The starting design is an antibody Fv modelled against a VRR-NUC domain-containing protein from Alphaproteobacteria. It sits across an arginine-rich helix and the loop that follows it, with the VH also reaching a helical stretch near the target's C-terminus.

Target sequence: MSGRKSRDKGNRAERAIVRFLQDRGFAAERVPLSGAAGGSYLGDVTVPVLGIDRVAEVKCRADGFRELYKWLEARDLLIVRADRKEPLVVIPLKLAADIAAKAEGAR

Starting design: VH: QVQLVQSGAEVKKPGASVKVSCKAFGYGSNDALIHWVRQAPGQGLEWVGWISFLLPRVNYAQKFQGRVTMTRDTSISTAYMELSRLRSDDTAVYYCARPGDYKPGLAIWGQGTMVTVSS VL: DIQMTQSPSSVSASVGDRVTIACRASESIGDEVNWYQQRPGKAPQLLIYAADELHSGVPSRFSGSGSGTDFTLTINSLQPEDFATYYCQQDQFKGSTFGGGTKLEIK

Computed backbone of the complex, before any changes:
Amino acid sequence: MSGRKSRDKGNRAERAIVRFLQDRGFAAERVPLSGAAGGSYLGDVTVPVLGIDRVAEVKCRADGFRELYKWLEARDLLIVRADRKEPLVVIPLKLAADIAAKAEGAR
Amino acid sequence: QVQLVQSGAEVKKPGASVKVSCKAFGYGSNDALIHWVRQAPGQGLEWVGWISFLLPRVNYAQKFQGRVTMTRDTSISTAYMELSRLRSDDTAVYYCARPGDYKPGLAIWGQGTMVTVSS
Amino acid sequence: DIQMTQSPSSVSASVGDRVTIACRASESIGDEVNWYQQRPGKAPQLLIYAADELHSGVPSRFSGSGSGTDFTLTINSLQPEDFATYYCQQDQFKGSTFGGGTKLEIK
Repeated sequence: MSGRKSRDKGNRAERAIVRFLQDRGFAAERVPLSGAAGGSYLGDVTVPVLGIDRVAEVKCRADGFRELYKWLEARDLLIVRADRKEPLVVIPLKLAADIAAKAEGAR
Repeated sequence: QVQLVQSGAEVKKPGASVKVSCKAFGYGSNDALIHWVRQAPGQGLEWVGWISFLLPRVNYAQKFQGRVTMTRDTSISTAYMELSRLRSDDTAVYYCARPGDYKPGLAIWGQGTMVTVSS
Repeated sequence: DIQMTQSPSSVSASVGDRVTIACRASESIGDEVNWYQQRPGKAPQLLIYAADELHSGVPSRFSGSGSGTDFTLTINSLQPEDFATYYCQQDQFKGSTFGGGTKLEIK
């Protein structure tokens, strides 16, 4: 995939995630790289959750992340841990949005 | 899969208020914004605003600020739009609509509610 | 609010013709434009989202293009079912606006 095609794909994926969150009422925004012109673009998304602007990294790869989707198959969430590191959770974005909205209501 | 079903037609006099309901059916049906769009007879589409089911947030078009109120009852997956101080040019079909998942654009529309304002 | 100026307001065409409908935003809105078809007595139906993405089930004779302020909907080889009214929509989290519509009539 050419560099232009790969960058355009990442930009479209980032916008789709922002729209998903906005279409649920979250004030999500796309944040461009600070001031720097050119170079590789790694999309940042901000979304206020529990009183803090959360920063999310959006990664998109053709046929990428196959193992994550396979492990998550028929599951609600996936917990991953590298030795001696804090465990991380991987959940479908729709479920994460539902949880975040419920947590906002409980504040 | 997701369906939006609206309340029935209404006839109102100028100065009154009207409250239109929009009930969402189907899996994942109460997690997206509900947009309200109206259309006067023979006229174009006009965006009124949106309300979030998930968060207590609304957004109204400037034209309707001060006259429109949108609410929701999440326990019955129902959104409401109330328009006050009605006048004859508020006569229109009022639609509710919502986006699909992960894509912009109002993919799902209610059947519309005719509101007639006549003296 | 952002204004969407749609042109023409009406057009007469024959089956098999190619029709282009224009929409201009009062300020730059990126690719945040959707297009709808409305048949008489029916609710609008989504055709195009994000300026150039075809909604599921929409025939490939429909296409969209543009970014920034100038957008177009093109219908190649008109079919009898395409005689309807078409609307563009600016679709941002902060608010939305429809164009005035274009009625496509059989010549």

All structures and effects described here come from computation, not from experiment. Numbering is sequential along each chain rather than by an antibody scheme, and residues without a VH or VL label belong to the target.

In the middle of the site, VH Leu33 and VH Pro99 rest against target Asp23, while VH Asp31 and VH Asp101 form salt bridges with Arg24. VH Leu54 lies against Arg24 and Ala101, and VH Leu55 and VL Phe93 cover the loop at Gly25 and Phe26. Further along the helix, VL Asp31 pairs with Arg15 and VL Asp91 with Arg19.

Step 1 is VH Ala32→Leu/VH Arg57→Lys/VL Gln92→Ser. The alanine grazes target Asp23 and Arg24, the arginine hydrogen-bonds to the Gly25 backbone, and the glutamine just reaches Arg19. With these edits in place, predicted binding is about the same as for the starting design, which is kept. The leucine fits more closely against Asp23 and Arg24, the lysine preserves the hydrogen bond, and the serine stays marginal, so the interface appears little altered.

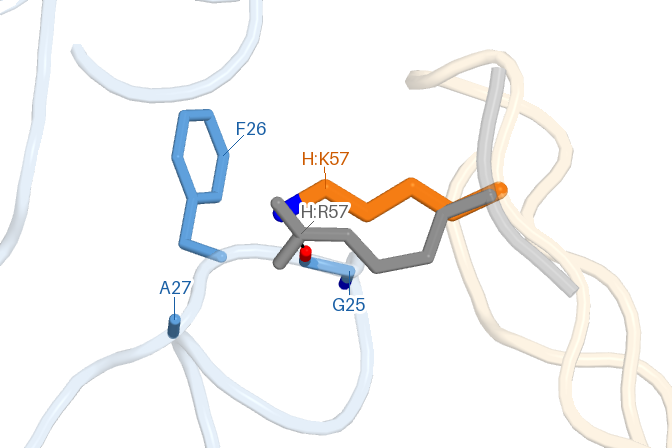
VH Arg57→Lys beside target Gly25, Phe26 and Ala27, with the old side chain gray, the new one orange and target residues blue. Throughout, dashed lines are the polar contacts of just the one model drawn; only those that persist from model to model count as bonds in the text.

Step 2 tries VH Ala32→Gly/VH Leu33→Phe/VH Tyr102→Phe. Next to the lightly engaged alanine, the leucine holds target Asp23 through packing and a backbone-to-backbone hydrogen bond, and the tyrosine leans on Phe20. Predicted affinity is reduced, and the edits are dropped. The variant cannot be placed reliably, so there are no new contacts to inspect. A flexible glycine beside a bulky ring may unsettle CDR-H1, though the lost tyrosine hydroxyl could also matter.

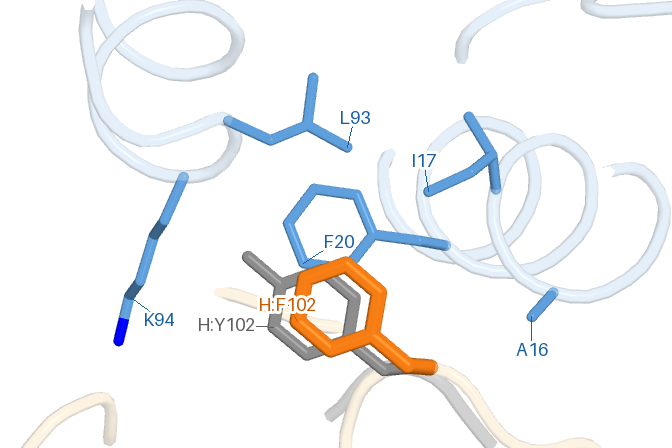
VH Tyr102→Phe with target Ala16, Ile17, Phe20, Leu93 and Lys94.

Step 3 is VH Ala32→His/VH Pro104→Tyr, replacing the alanine near target Arg24 and a proline that rests on Arg19. Modelled binding moves upward, making this the best design so far. The histidine packs against Arg24 and hydrogen-bonds to it, the tyrosine keeps the Arg19 contact, and VL Asp31 settles against Arg15. Arg24 loses its salt bridges to VH Asp31 and VH Asp101, so the new contacts presumably outweigh them, although this step does not separate the two edits.

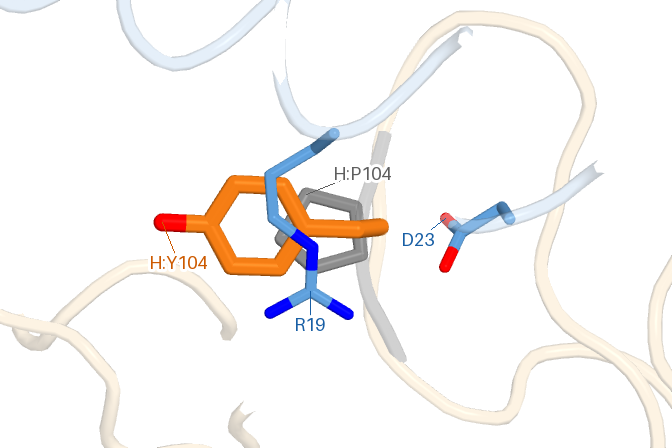
VH Pro104→Tyr beside target Arg19 and Asp23.

Step 4 brings in VH Leu33→Val/VL Glu53→Asp/VL Phe93→Arg. The leucine holds target Asp23, the glutamate now pairs with Arg12, and the phenylalanine spans Gln22, Gly25, Phe26 and Ala27. Swap these in and the Fv ends up a weaker predicted binder, so they are not kept. No dependable pose emerges. The two shorter side chains may fall short of their partners, and arginine is probably a poor substitute for a ring lying on the loop.

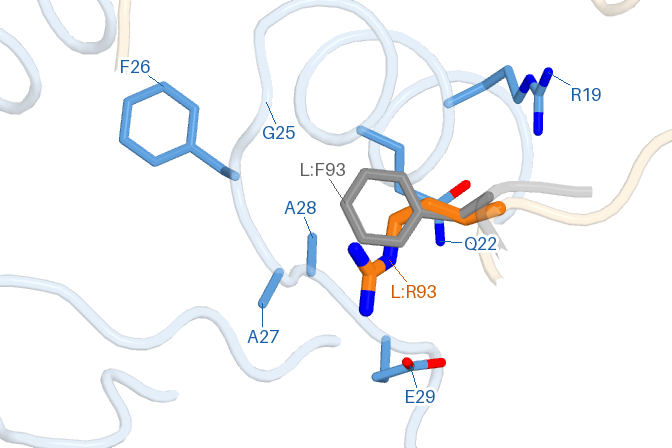
VL Phe93→Arg with target Arg19, Gln22 and Gly25 through Glu29.

Step 5 is VH Leu33→Phe/VH Leu54→Tyr/VH Pro99→Leu. The first and third positions both touch target Asp23, while the second contacts Arg24 and Ala101. The affinity prediction comes back sharply down, and the step 3 design stays. The model finds no convincing placement. All three replacements are larger, so crowding is plausible, and removing the proline may also loosen CDR-H3.

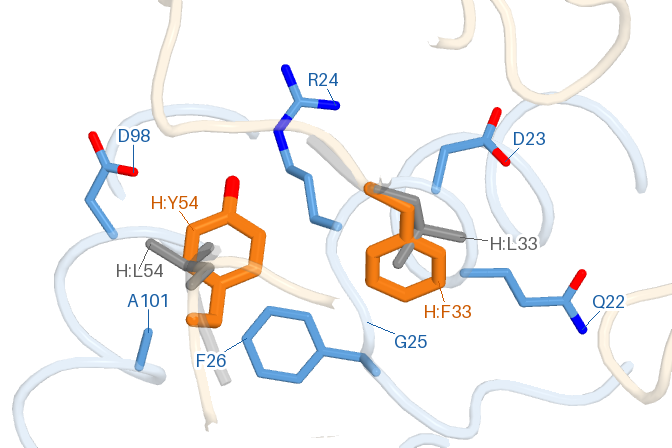
VH Leu54→Tyr/VH Leu33→Phe laid onto the earlier design's pose, with target Gln22 through Phe26, Asp98 and Ala101.

Step 6 tests VH Leu55→Ser/VL Gln92→Tyr. The leucine sits among target Gly25, Phe26, Ala101 and Glu104, whereas the glutamine only brushes Arg19. With this pair in place, computed binding is far weaker than for the best design so far, and both are discarded. The pose is too uncertain to read. Serine would give up much of the leucine's nonpolar surface, but a cost from the tyrosine cannot be excluded.

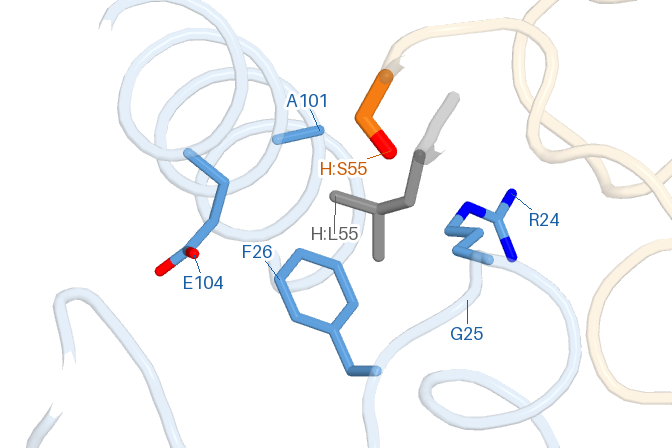
VH Leu55→Ser with target Arg24, Gly25, Phe26, Ala101 and Glu104.

Step 7 is VH Asp31→Pro/VL Asp31→Ile. The VH aspartate pairs with target Lys94, close to the like-charged Asp98, and the VL aspartate packs and pairs with Arg15. Expected affinity is greatly reduced, so neither edit carries forward. There is no trustworthy pose, but removing two acids that face basic residues is a likely cause, and proline may also distort CDR-H1.

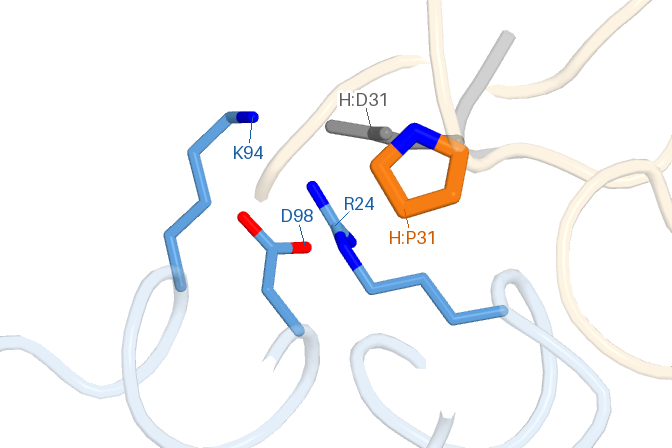
VH Asp31→Pro near target Arg24, Lys94 and Asp98.

Step 8 changes CDR-H3 with VH Gly100→Asp/VH Asp101→Ser/VH Tyr102→Asp. The glycine has no lasting contact, the aspartate now only skims target Arg24, and the tyrosine lies on Phe20. Per the model, binding moves upward, and this becomes the best design so far. VH Asp102 keeps touching Phe20 and adds a salt bridge to Arg24, while the other two new residues make no stable contact. VH His32 gains packing against Asp23, and VH Leu54 loses Ala101. Giving Arg24 an acidic partner again may explain the gain, though the three edits are only tested together.

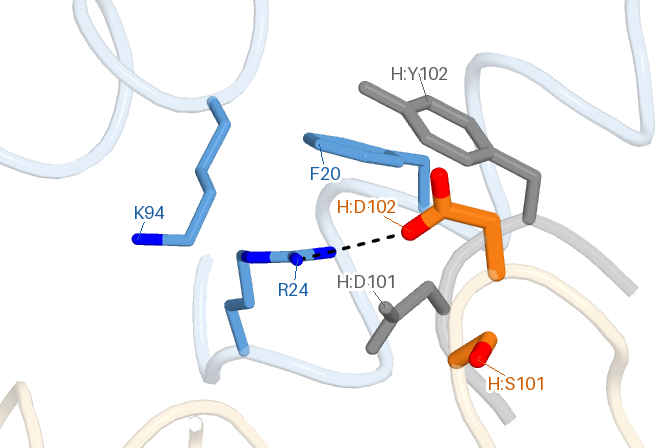
VH Tyr102→Asp/VH Asp101→Ser with target Phe20, Arg24 and Lys94.

Step 9 is VH Tyr104→Glu/VL Phe93→Glu. The tyrosine rests on target Ala16 and Arg19, and the phenylalanine covers Gln22 and the loop. With both swapped, the Fv is predicted to be a much weaker binder, and the step 8 design stands. VH Glu104 gains a salt bridge to Arg15 and still touches Arg19, but VL Glu93 retains only Gln22. VH Ser52 also loses its hydrogen bond to the Arg24 backbone, although VH Leu54 and VH Arg57 pick up some packing. Uncovering the loop probably costs more than the new charge pair returns.

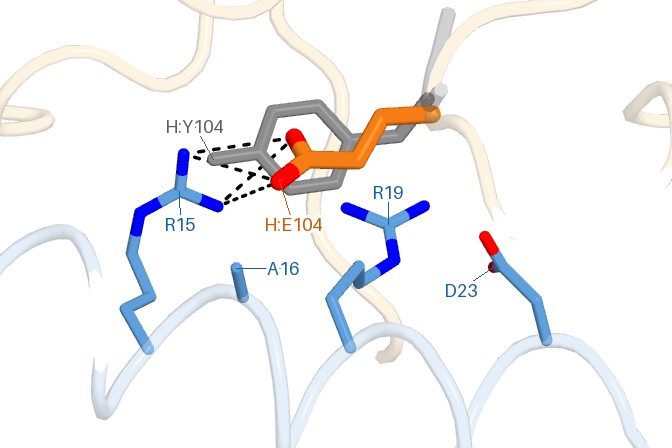
VH Tyr104→Glu with target Arg15, Ala16, Arg19 and Asp23.

Step 10 tries VH Arg57→Lys/VH Tyr104→Pro. The arginine bonds to the target's Gly25 backbone, and the tyrosine contacts Ala16 and Arg19. The affinity prediction is flat, so nothing is adopted. The lysine only grazes Gly25 and Ala27, and the restored proline only grazes Arg19 and Asp23. The thinner contacts do not explain the tie, but it suggests the tyrosine is dispensable here.

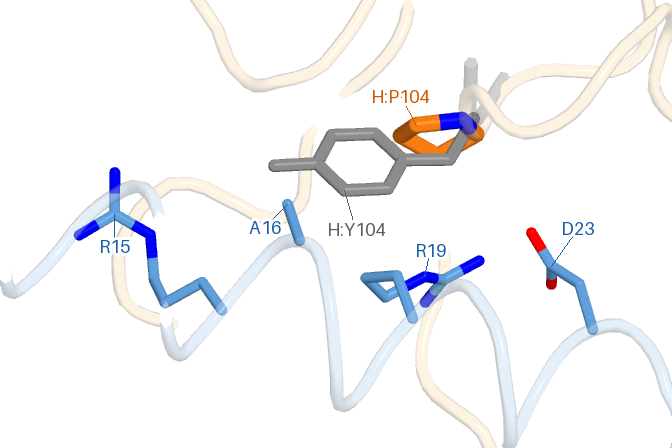
VH Tyr104→Pro beside target Arg15, Ala16, Arg19 and Asp23.

Step 11 is VH Leu54→Gly/VL Phe93→Arg. The leucine lies along target Arg24, and the phenylalanine across Gln22 and the loop. With these in place, modelled binding is far weaker than for the best design so far, and they are set aside. No reliable complex is obtained. Losing two hydrophobic contacts at once is the likely reason, with their shares unknown.

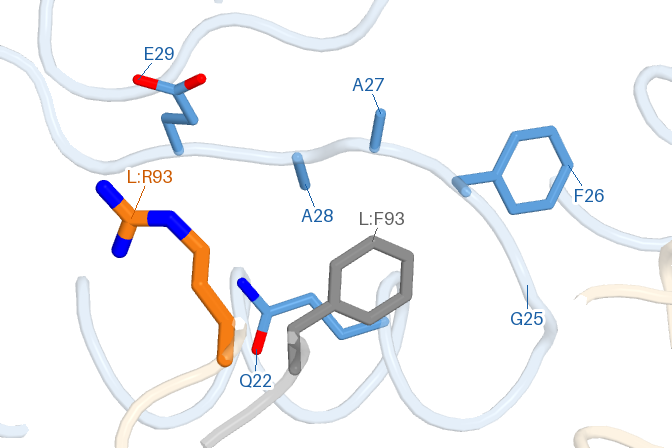
VL Phe93→Arg with target Gln22 and Gly25 through Glu29.

Step 12 makes VH Ser29→Phe/VH Asn30→Thr, at two CDR-H1 positions with no consistent target contact. Predicted affinity improves, giving a new best design so far. The phenylalanine still makes no lasting contact, and the threonine just reaches target Arg24. Their neighbour VH Asp31, however, now engages Arg24 by packing, a salt bridge and a backbone hydrogen bond, and is no longer close to Asp98. Meanwhile, Arg24 loses its links to VH Ser52 and VH Asp102. The effect looks indirect, perhaps through a loop shape that presents VH Asp31 better.

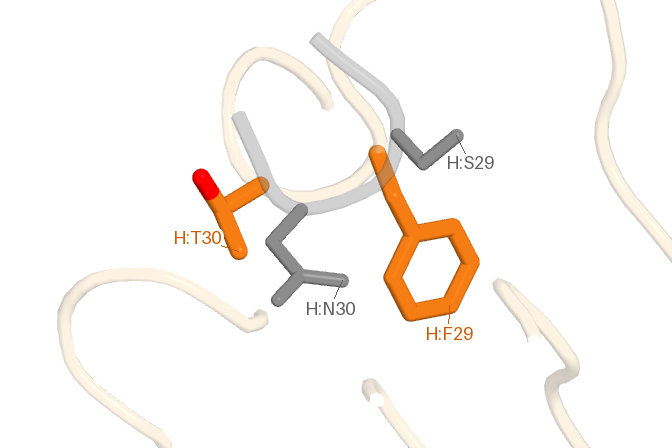
VH Asn30→Thr/VH Ser29→Phe, with no target residue near enough to be drawn.

Step 13 is VH Asp31→Glu/VH His32→Asn. The aspartate bridges target Arg24 and Lys94, and the histidine now packs against Asp23 and hydrogen-bonds to it. Computed binding moves steeply downward, so the step 12 design is retained. The glutamate keeps both salt bridges, but the asparagine hardly reaches Asp23, which also loses a hydrogen bond from VH Leu33 and packing from VH Pro99. A looser hold on Asp23 seems responsible, whether through the missing ring or the longer acid shifting the loop.

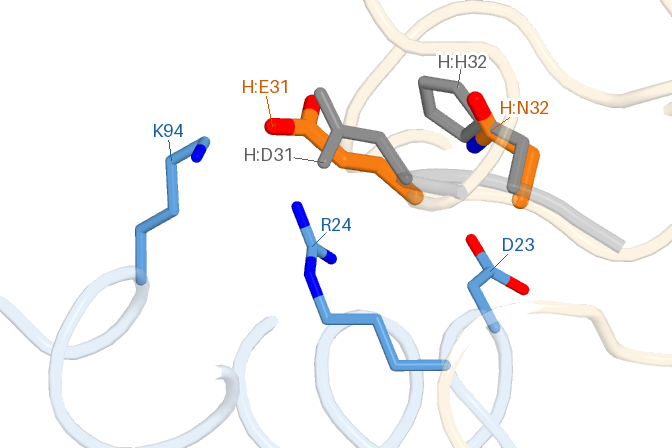
VH Asp31→Glu/VH His32→Asn with target Asp23, Arg24 and Lys94.

Step 14 tests VH Arg57→Lys/VL Gly30→Asn. The arginine rests on target Gly25 and bonds to its backbone, while the glycine has no regular partner. Swap these in and the Fv is expected to bind much like the best design so far, which stays. The lysine keeps the hydrogen bond without the packing, and the asparagine adds no stable contact. As in steps 1 and 10, either basic side chain seems acceptable.

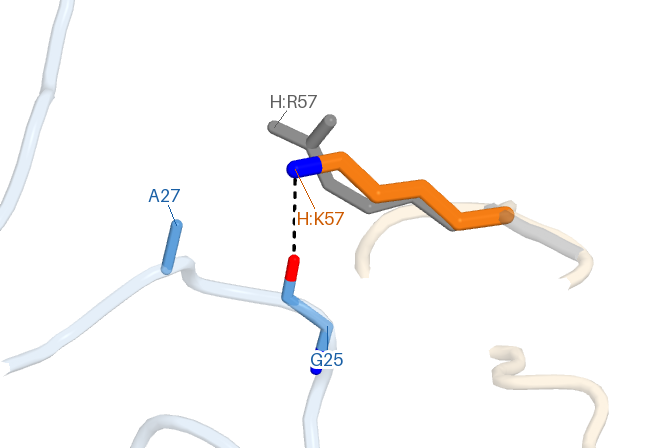
VH Arg57→Lys beside target Gly25 and Ala27.

Step 15 is VH Leu55→Ser/VL Leu54→Trp. The VH leucine touches target Gly25, Phe26 and Glu104 and shares a backbone hydrogen bond with Arg24, while the VL leucine has no persistent contact. The affinity prediction is down by a wide margin, and the edits are dropped. The serine keeps the backbone bond and loop contacts but loses Glu104, and the tryptophan remains unengaged. Packing by VH Arg57 on Gly25 and VH Asp102 on Ala16 also disappears. Together with step 6, this points to a need for the VH leucine's nonpolar bulk, though the serine is never tested alone.

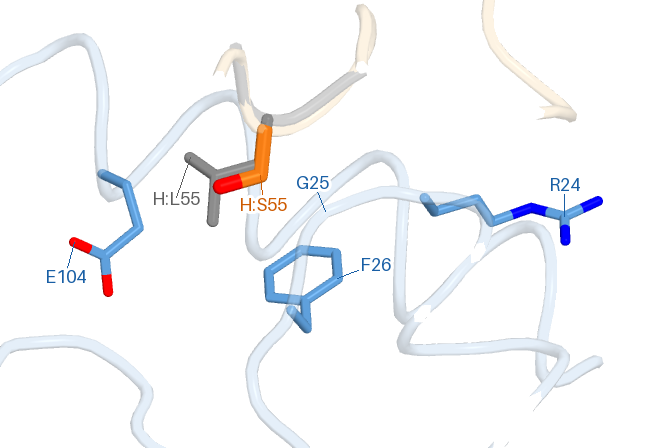
VH Leu55→Ser with target Arg24, Gly25, Phe26 and Glu104.

The best design overall is the one from step 12, carrying VH Ser29→Phe/VH Asn30→Thr/VH Ala32→His/VH Gly100→Asp/VH Asp101→Ser/VH Tyr102→Asp/VH Pro104→Tyr with the VL unchanged. It is predicted to bind far better than the start, with moderate confidence in the modelled interface.

Final design: VH: QVQLVQSGAEVKKPGASVKVSCKAFGYGFTDHLIHWVRQAPGQGLEWVGWISFLLPRVNYAQKFQGRVTMTRDTSISTAYMELSRLRSDDTAVYYCARPDSDKYGLAIWGQGTMVTVSS VL: DIQMTQSPSSVSASVGDRVTIACRASESIGDEVNWYQQRPGKAPQLLIYAADELHSGVPSRFSGSGSGTDFTLTINSLQPEDFATYYCQQDQFKGSTFGGGTKLEIK

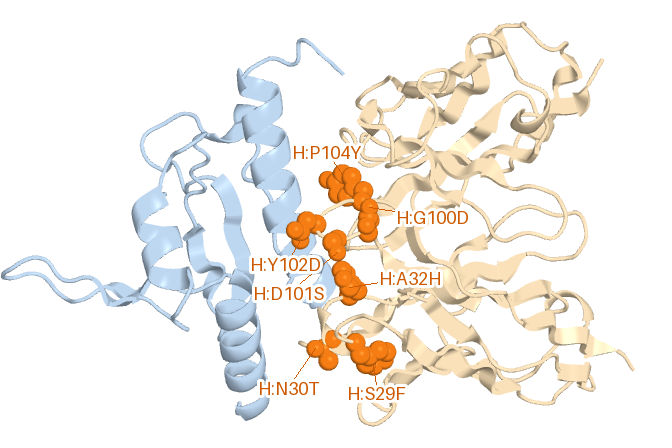
The whole final complex, with the target pale blue, the binder pale orange and side chains that differ from the start as orange spheres.

For this target, the predictions favor a close hold on Asp23 and Arg24, supplied by an aspartate at VH 31, a histidine at VH 32, a leucine at VH 33 and a proline at VH 99. They favor hydrophobic side chains on and beside the Gly25 to Ala27 loop, namely leucines at VH 54 and VH 55 and an aromatic ring at VL 93. Acids at VL 31, VL 53 and VL 91 meet target Arg12, Arg15 and Arg19. The changes at VH 29 and 30 and at VH 100 to 102 are favored as groups, even though several of those residues scarcely meet the target. There is latitude for lysine at VH 57 and, in the one later background tested, proline at VH 104.

The predictions disfavor variants that trade the hydrophobic residues around the loop for small or charged ones, resize VH Leu33, or strip out acids facing the target's basic residues. Because all edits come in combinations, these assignments are inferences. Still, neither adding nor preserving salt bridges rescues predicted binding when the packing around Asp23 or the loop gives way.